# Fitting a minibinder to a DUF4065 domain

How do you grip a surface that is both oily and charged? Our site, on a DUF4065 domain-containing protein, mixes aromatic and aliphatic side chains with hydroxyls and carboxylates. A binder must cover the former while leaving the latter with hydrogen-bonding partners or water.

Here is the target: MRSAVEIASYIIWYCGKMKFSISNLKLQKILYFVQAEFLVNTNNPCFFEEIEAWDFGPVVPVVYRKYKVYGSSNIPTFFVDYNVKLGDAEKELVNGIVDVCADYTASELVEITHNQSPWRDNYKPKWNNVIPLNEIRDYFAED

And here is our starting design, a helical minibinder of 94 residues: QREDRDLEELFEELFFLKEQGDGDSDTYEEMKALLERLRARRRARRRSSGSSSSARRRLRRLLAALLSSSLSSSGSSLSTRERIIRYLLKQDPQ

Here is the predicted structure of the unmutated complex.
């Protein structure tokens, strides 16, 4: 099963290819929606790490820690390697999320997640509660 | 838009400071209170101006455009983008 760090590297590489900027905060929102899309479209998670409900929306802590070195600045997208097991159809799902999110700021994506039950039902300040995958899947699978 | 850029920077900075531990928790809480005031001002400005720059309005326009362009197509590729836009538009009824 894929790690979230591997998926993050692919996302950053794709942003470089498409000339999209990306910060650690925006990366977290993209990872969350990637996981949601995989849960709904394939019935399987994209990556195995848990997503937590933080002050500014869903976060994958291992990815947060990897990219915190860049602080509040954009993550460099040139010379990014990725090594991830994604077939062409799966890459299309990831690319689609990134393409749509590229037009929105990190704070706009945060606002979106704050108005959705997976984050809202699990968020308590300072608790960093896990957002259960079934709550993500069920929320985004609704008609 | 200078204020919107400042708000965006504040989101990014507070997100970075989250993992700094207790050493700056009073500062974090003060900046978070400032952030909440600026968020409220942005919401009020956007309501009073009838602004078309709302993320939700932009997403609805994009969805309408995609659905319009796919009238005669098989739709599989458009159905992927449509689904993703619908995720971003979805919100609790409360």
């Amino acid at each position: 099963m894929r790690s979230a760090v591997e998926i993050a590297s692919y996302i950053i590489w794709y942003c470089g290819k498409m000339k999209f900027s990306i910060s650690n905060l925006k990366l977290q929102k993209i990872l969350y929606f990637v996981q949601a899309e995989f849960l709904v479209n394939t019935n399987n998670p994209c990556f195995f790490e848990e997503i937590e409900a933080w002050d500014f929306g869903p976060v994958v802590p291992v990815v947060y820690r990897k990219y915190k070195v860049y602080g509040s600045s954009n993550i460099p997208t040139f010379f990014v390697d990725y090594n991830v097991k994604l077939g062409d159809a799966e890459k299309e799902l990831v690319n689609g999320i990134v393409d749509v999110c590229a037009d929105y700021t990190a704070s706009e994506l945060v606002e979106i997640t704050h108005n959705q039950s997976p984050w809202r039902d699990n968020y308590k300040p300072k608790w960093n509660n896990v957002i259960p995958l079934n709550e993500i899947r069920d929320y985004f699978a609704e008609d | 838009q200078r204020e919107d850029r400042d708000l965006e920077e504040l989101f990014e900075e507070l997100f970075f400071l989250k993992e700094q531990g207790d050493g700056d928790s009073d500062t974090y809480e003060e900046m978070k209170a400032l952030l909440e005031r600026l968020r409220a001002r942005r919401r009020a400005r956007r309501r009073s101006s009838g602004s078309s720059s709302s993320a939700r309005r932009r997403l609805r326009r994009l969805l309408a455009a995609l659905l319009s362009s796919s009238l005669s197509s098989s739709g599989s590729s458009l159905s992927t983008r449509e689904r993703i836009i619908r995720y971003l538009l979805k919100q609790d009824p409360q």

Every structure and binding change comes from a computational model judging predicted interfaces; nothing is measured. Each variant edits the best binder so far, which we call the parent sequence.

## Variant 1

The Phe15→Met/Arg39→Phe/Lys90→Arg variant's predicted affinity sinks far below the parent sequence's. No reliable complex emerges. The binder's Phe15, in helix 1, normally nestles among the target's Leu25, Trp54, Phe56, Val59 and Tyr64, while Arg39, in helix 2, pairs with the target's Glu111. Losing either the ring or the charge could hurt.

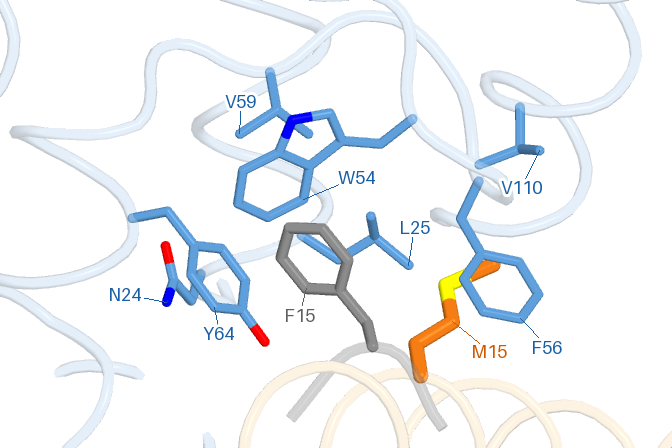
Phe15→Met near the target's Leu25, Trp54, Phe56 and Tyr64, with the old side chain gray, the new orange and target residues blue. In every panel, a dashed line is a polar contact in that particular model; the text goes by what most predictions agree on, which may be fewer bonds.

## Variant 2

Upon Glu8→Gln/Glu12→Leu/Leu59→Ile, the complex is predicted to form far less readily. In the parent sequence, Glu8 hydrogen-bonds to the target's Thr105 and Ser107, and Glu12 to its Ser23. Glutamine is a weaker acceptor and leucine's side chain cannot accept at all, but without a credible structure we cannot assign blame.

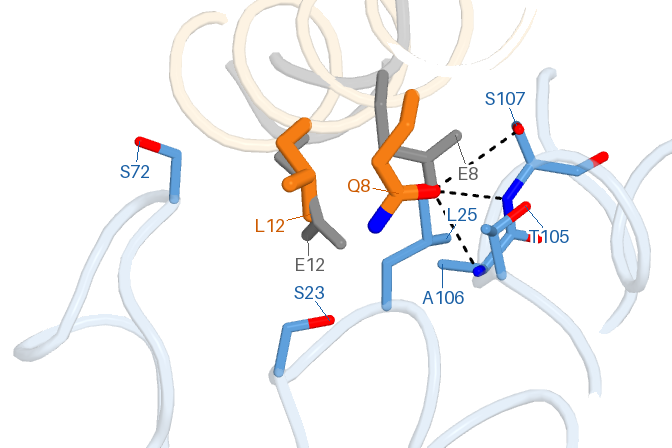
Glu8→Gln/Glu12→Leu near the target's Ser23, Leu25, Thr105 and Ser107.

## Variant 3

We build Glu12→Arg/Glu19→Leu/Tyr87→Val from the parent sequence and get a much weaker predicted binder. Its placement is uncertain. Besides reversing a charge beside the target's Ser23, we remove a tyrosine in helix 4 that hydrogen-bonds to the target's Glu37 and rests against its Phe140. Valine offers neither hydroxyl nor reach.

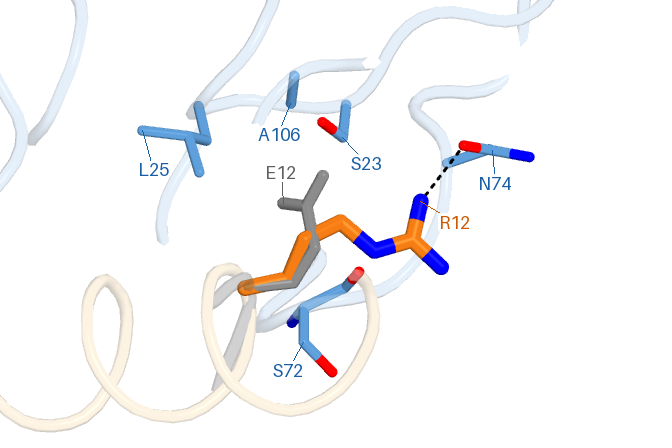
Glu12→Arg near the target's Ser23, Leu25 and Ser72.

## Variant 4

For Glu12→Gly/Phe16→Ile/Arg58→Lys, the prediction is a neutral change. Glycine gives up the bond to the target's Ser23, and lysine lets go of its Tyr104 and Glu108. Ile16 keeps a backbone hydrogen bond to the target's Tyr64 and reaches its Lys68. Those lost contacts appear dispensable, or are offset by new ones.

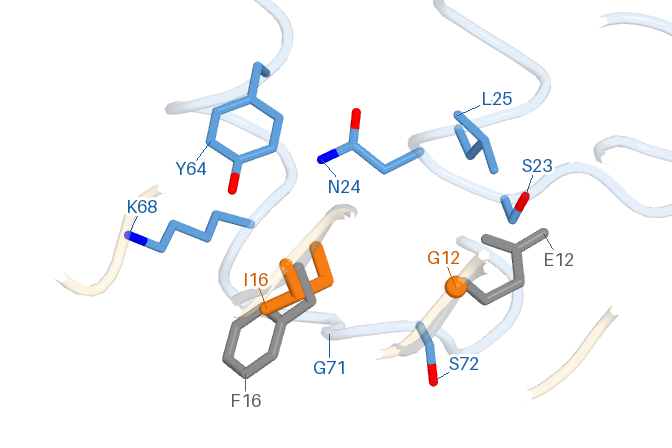
Phe16→Ile/Glu12→Gly near the target's Ser23, Tyr64, Lys68 and Gly71.

## Variant 5

With Glu8→Asp/Glu12→Gly/Ser51→Pro, computed affinity decreases sharply, and no dependable binding mode appears. Both glutamates normally bond to target hydroxyls, whereas Ser51, in helix 3, has no lasting contact. We just saw Gly12 tolerated, so the combination may be what matters.

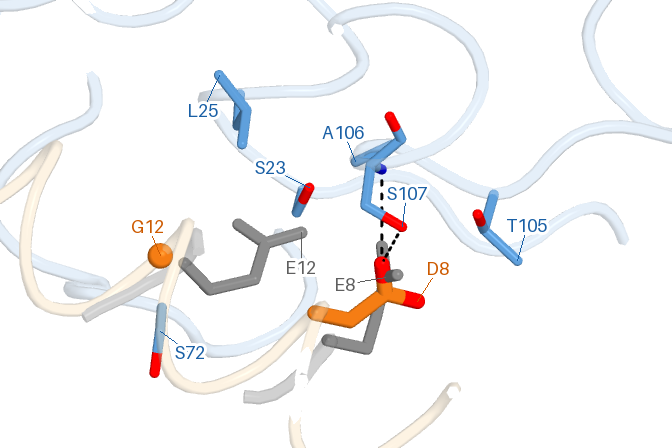
Glu8→Asp/Glu12→Gly near the target's Ser23, Thr105 and Ser107.

## Variant 6

The Glu12→Asn/Phe15→Trp/Arg46→Asp variant's modelled affinity falls well below the parent sequence's. We have no trustworthy structure, only suspects: tryptophan may fit Phe15's pocket poorly, and aspartate puts negative charge where arginine grazed the target's Glu108.

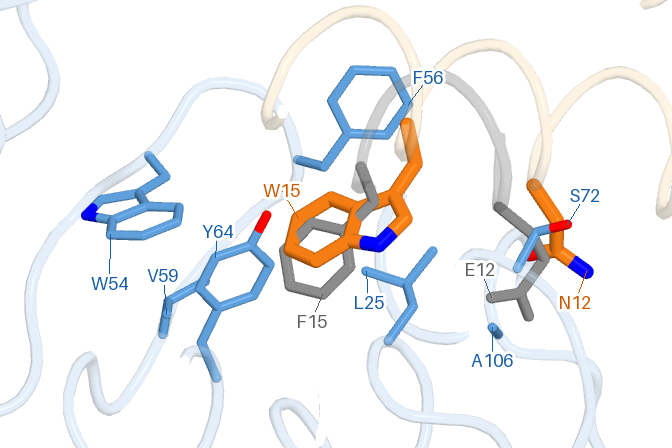
Phe15→Trp/Glu12→Asn near the target's Leu25, Phe56, Tyr64 and Ser72.

## Variant 7

Upon Glu8→Asp/Phe11→Ala/Arg58→Lys, the complex is expected to form about as readily. The shorter Asp8 still bonds to the target's Thr105 and Ser107. Ala11 loses the target's Phe56 and Val110, while Lys58 trades a salt bridge with its Glu108 for one with its Asp103. Position 11 apparently can do without a ring.

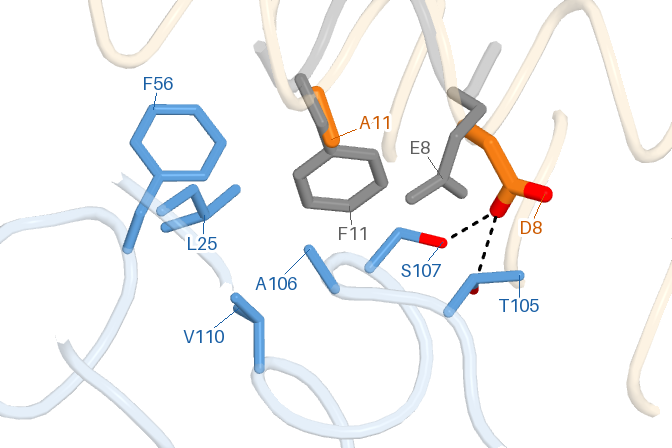
Glu8→Asp/Phe11→Ala near the target's Phe56, Thr105, Ser107 and Val110.

## Variant 8

Built from the parent sequence, Phe15→Asn/Arg43→Tyr/Ile84→Ala is the weaker binder in the model. The binder shifts, and Asn15 holds none of phenylalanine's contacts, plausibly because a small amide suits an oily pocket badly. Tyr43 finds no stable partner, while Ala84 still touches the target's Ile97 and Val100.

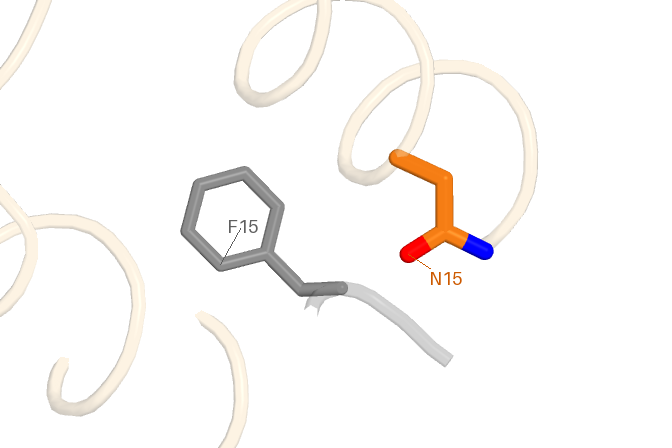
Phe15→Asn, with the old binder laid onto the new pose and no target residue close enough to draw.

## Variant 9

For Phe11→Met/Phe15→Gln/Arg41→Glu, we get a large predicted setback. The model finds no convincing arrangement. Arg41 had no regular partner, but both phenylalanines leaned against the target's Phe56. Since position 11 tolerated alanine, polar glutamine at 15 is the likelier cause.

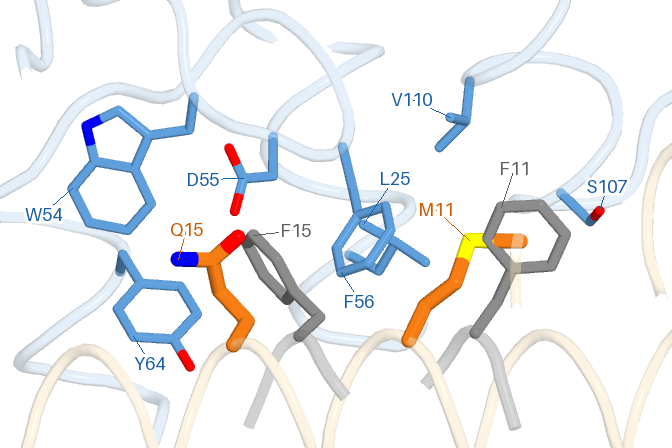
Phe15→Gln/Phe11→Met near the target's Leu25, Phe56, Tyr64 and Val110.

## Variant 10

With Glu19→Asp/Arg83→Thr/Gln91→Met, predicted affinity roughly matches the parent sequence's. Asp19 releases the target's Tyr64, and Thr83 forfeits a salt bridge to its Glu37. Met91, in the binder's tail, leaves the target's Asn115 and Tyr139 for its Phe33, Tyr104 and Ile112. That hydrophobic gain may balance the losses.

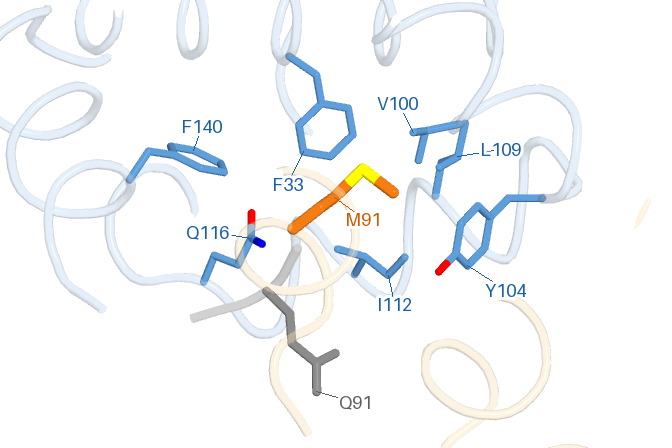
Gln91→Met near the target's Phe33, Tyr104 and Ile112, with the old binder laid onto the new pose.

## Variant 11

The Glu8→Thr/Tyr28→Arg/Arg83→Gln variant's computed affinity drops far below the parent sequence's. No reliable complex remains to inspect. Threonine removes the carboxylate facing the target's Thr105 and Ser107, and the other edits disturb bonds to its Asp55 and Glu37. Any could contribute.

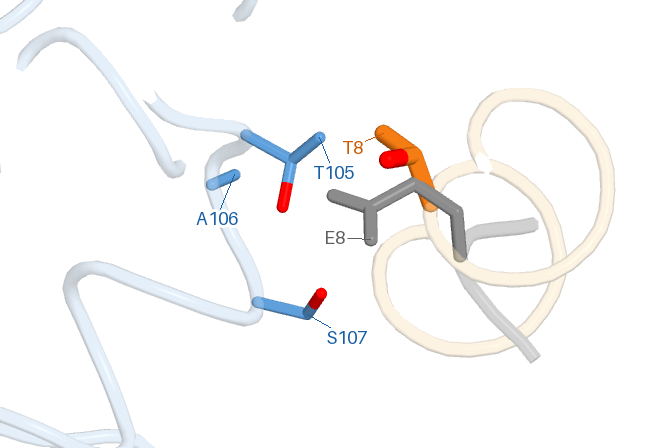
Glu8→Thr near the target's Thr105, Ala106 and Ser107.

## Variant 12

Upon Glu8→Asp/Tyr87→Arg/Asp92→Ala, the modelled complex forms much less readily. Its geometry is unresolved. Asp8 has been tolerated once, which points toward the binder's other end: Tyr87 loses its ring again, and Ala92 cannot keep aspartate's salt bridge to the target's Arg120.

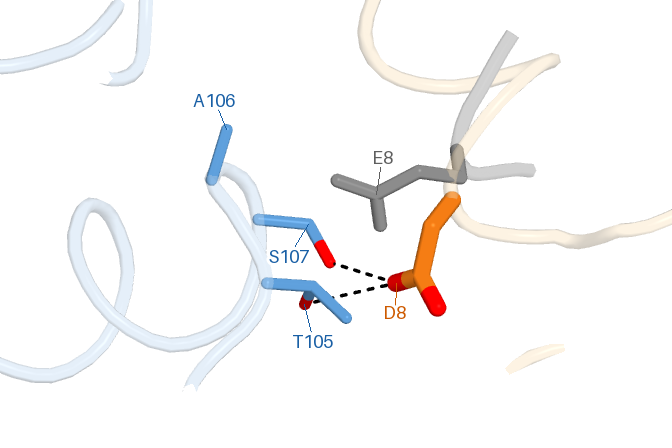
Glu8→Asp near the target's Thr105, Ala106 and Ser107.

## Variant 13

From the parent sequence we build Phe11→Ile/Glu12→Phe/Leu17→Asp, a far weaker binder by prediction. Phe12 cannot bond to the target's Ser23, though neither could the tolerated glycine. Its bulk may matter, or Asp17 may destabilize helix 1; lacking a credible structure, we cannot tell.

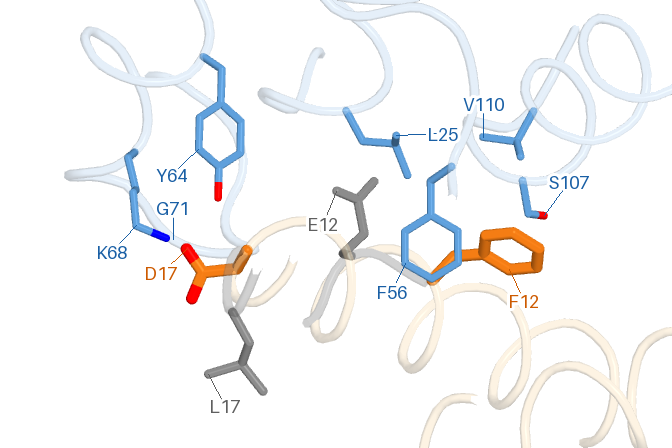
Glu12→Phe/Leu17→Asp near the target's Leu25, Tyr64, Lys68 and Gly71.

## Variant 14

For Phe11→Met/Arg58→Lys/Thr80→Val, the prediction is an improvement. Flexible Met11 keeps the target's Phe56, Ser107 and Val110 and adds its Leu25. In helix 4, Val80 settles against the target's Glu92 and Leu93, where threonine made only glancing contact. Lys58 disengages. Better nonpolar packing plausibly explains the gain, and all three edits enter the parent sequence.

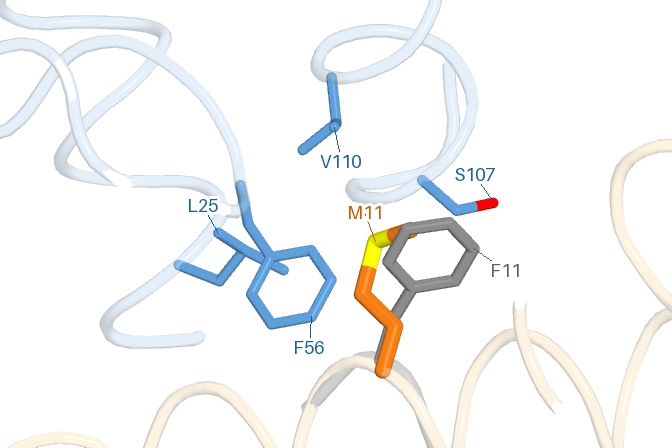
Phe11→Met near the target's Leu25, Phe56, Ser107 and Val110.

## Variant 15

With Glu12→Gly/Phe15→Gln/Val80→Ile, expected affinity decreases steeply from the new parent sequence's. Again the binder finds no dependable placement. Ile80 adds a little bulk beside the target's Leu93, but emptying the pocket of Phe15's ring is the recurring suspect.

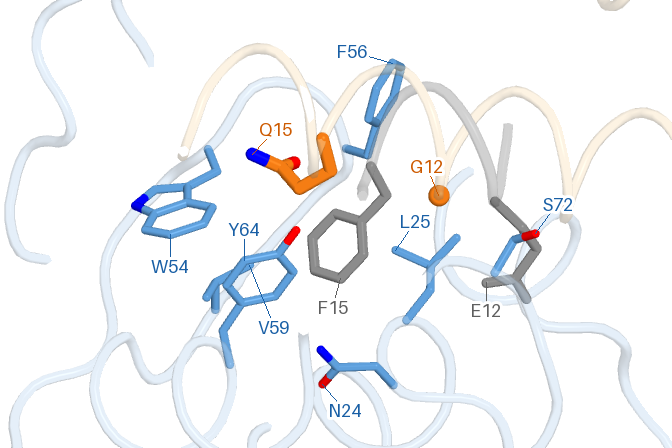
Phe15→Gln/Glu12→Gly near the target's Leu25, Phe56, Tyr64 and Ser72.

## Variant 16

The Phe16→Val/Ser51→Pro/Ile84→Ala variant's predicted affinity rises above the parent sequence's. Val16 keeps the backbone bond to the target's Tyr64, and Pro51 stays off the interface. With the smaller Ala84, the binder's Val80 and Tyr87 reach the target's Gly96 and Ile97, respectively, so helix 4 may sit more snugly. All three edits carry forward, although Pro51 and Ala84 each appeared in a losing combination.

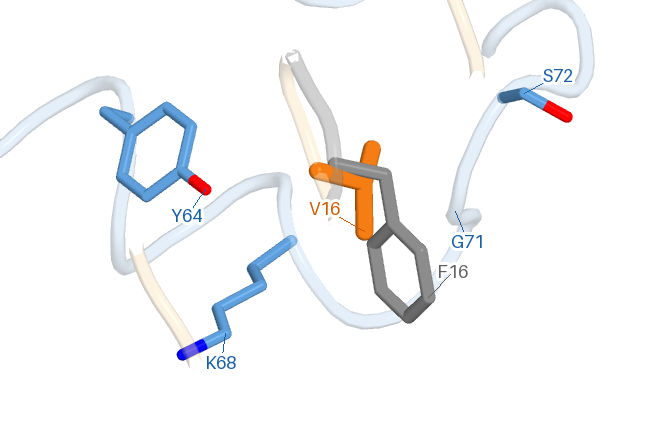
Phe16→Val near the target's Tyr64, Lys68 and Gly71.

## Variant 17

Upon Glu8→Asp/Glu19→Asp/Ser76→Met, the complex is predicted to form about as readily. Asp8 keeps a hydrogen bond to the target's Ser107 but loses the one to its Thr105. Asp19 gains a salt bridge to the target's Lys68, and Met76 meets its Glu92. These exchanges seem to cancel, and the parent sequence stays.

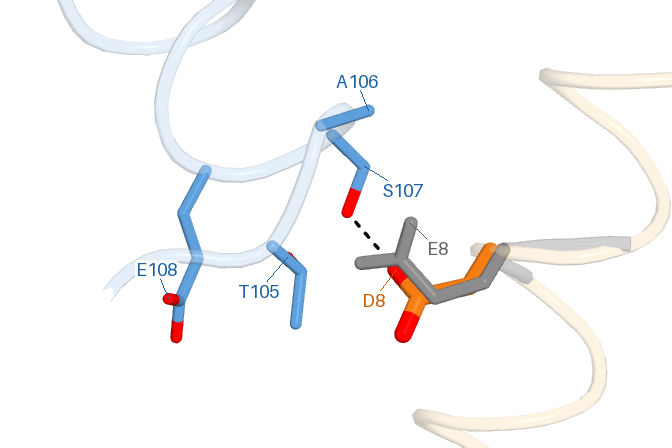
Glu8→Asp near the target's Thr105, Ser107 and Glu108.

## Variant 18

Built from the parent sequence, Glu12→Ser/Phe15→Trp/Gln20→Asp is the weaker predicted binder. Trp15 occupies the pocket but loses the target's Val59 and the backbone bond to its Tyr64, suggesting an imperfect fit. Ser12 drops the target's Ser23. Asp20's new salt bridge to the target's Lys68 evidently does not compensate.

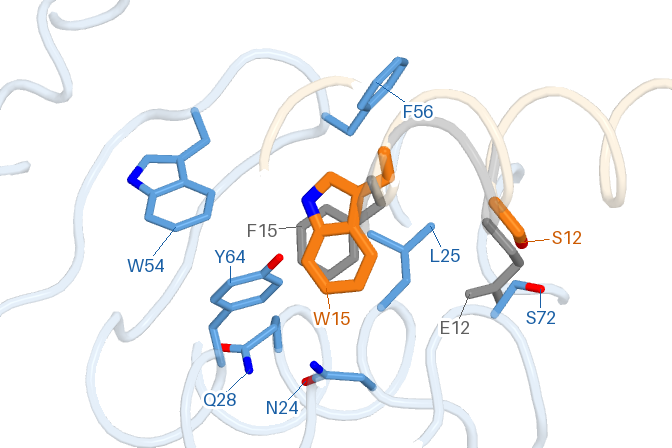
Phe15→Trp/Glu12→Ser near the target's Leu25, Phe56, Tyr64 and Ser72.

## What this target wants

Our best design is variant 16, carrying Phe11→Met/Phe16→Val/Ser51→Pro/Arg58→Lys/Thr80→Val/Ile84→Ala. It is predicted to bind far better than the start, with a confidently modelled interface.

Its sequence is: QREDRDLEELMEELFVLKEQGDGDSDTYEEMKALLERLRARRRARRRSSGPSSSARRKLRRLLAALLSSSLSSSGSSLSVRERAIRYLLKQDPQ

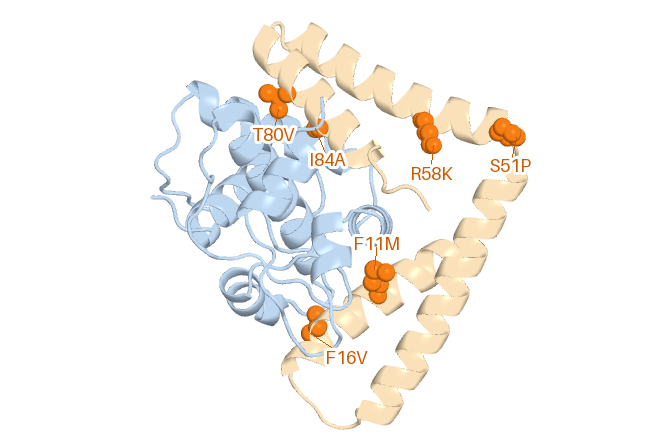
The whole final complex, with the target pale blue, the binder pale orange and side chains that differ from the start as orange spheres.

Edits always came in groups, so the lessons are inferences. In helix 1, the predictions favor phenylalanine at 15, in the pocket around the target's Leu25, Phe56 and Tyr64; every variant replacing it fares worse. They favor an acid at 8, facing the target's Thr105 and Ser107, and accommodate smaller nonpolar residues at 11 and 16. Glutamate is safest at 12, with only glycine tolerated in its place, and only once.

In helix 4, they favor compact hydrophobic residues at 80 and 84 against the target's Leu93, Ile97 and Val100, with tyrosine at 87 reaching its Glu37. The best design also keeps the binder's Lys32 and Arg39 opposite the target's Asp55 and Glu111, and its own Asp92 opposite the target's Arg120.

Above all, the predictions argue against making position 15 polar or bulkier, neutralizing position 8, or removing the ring at 87.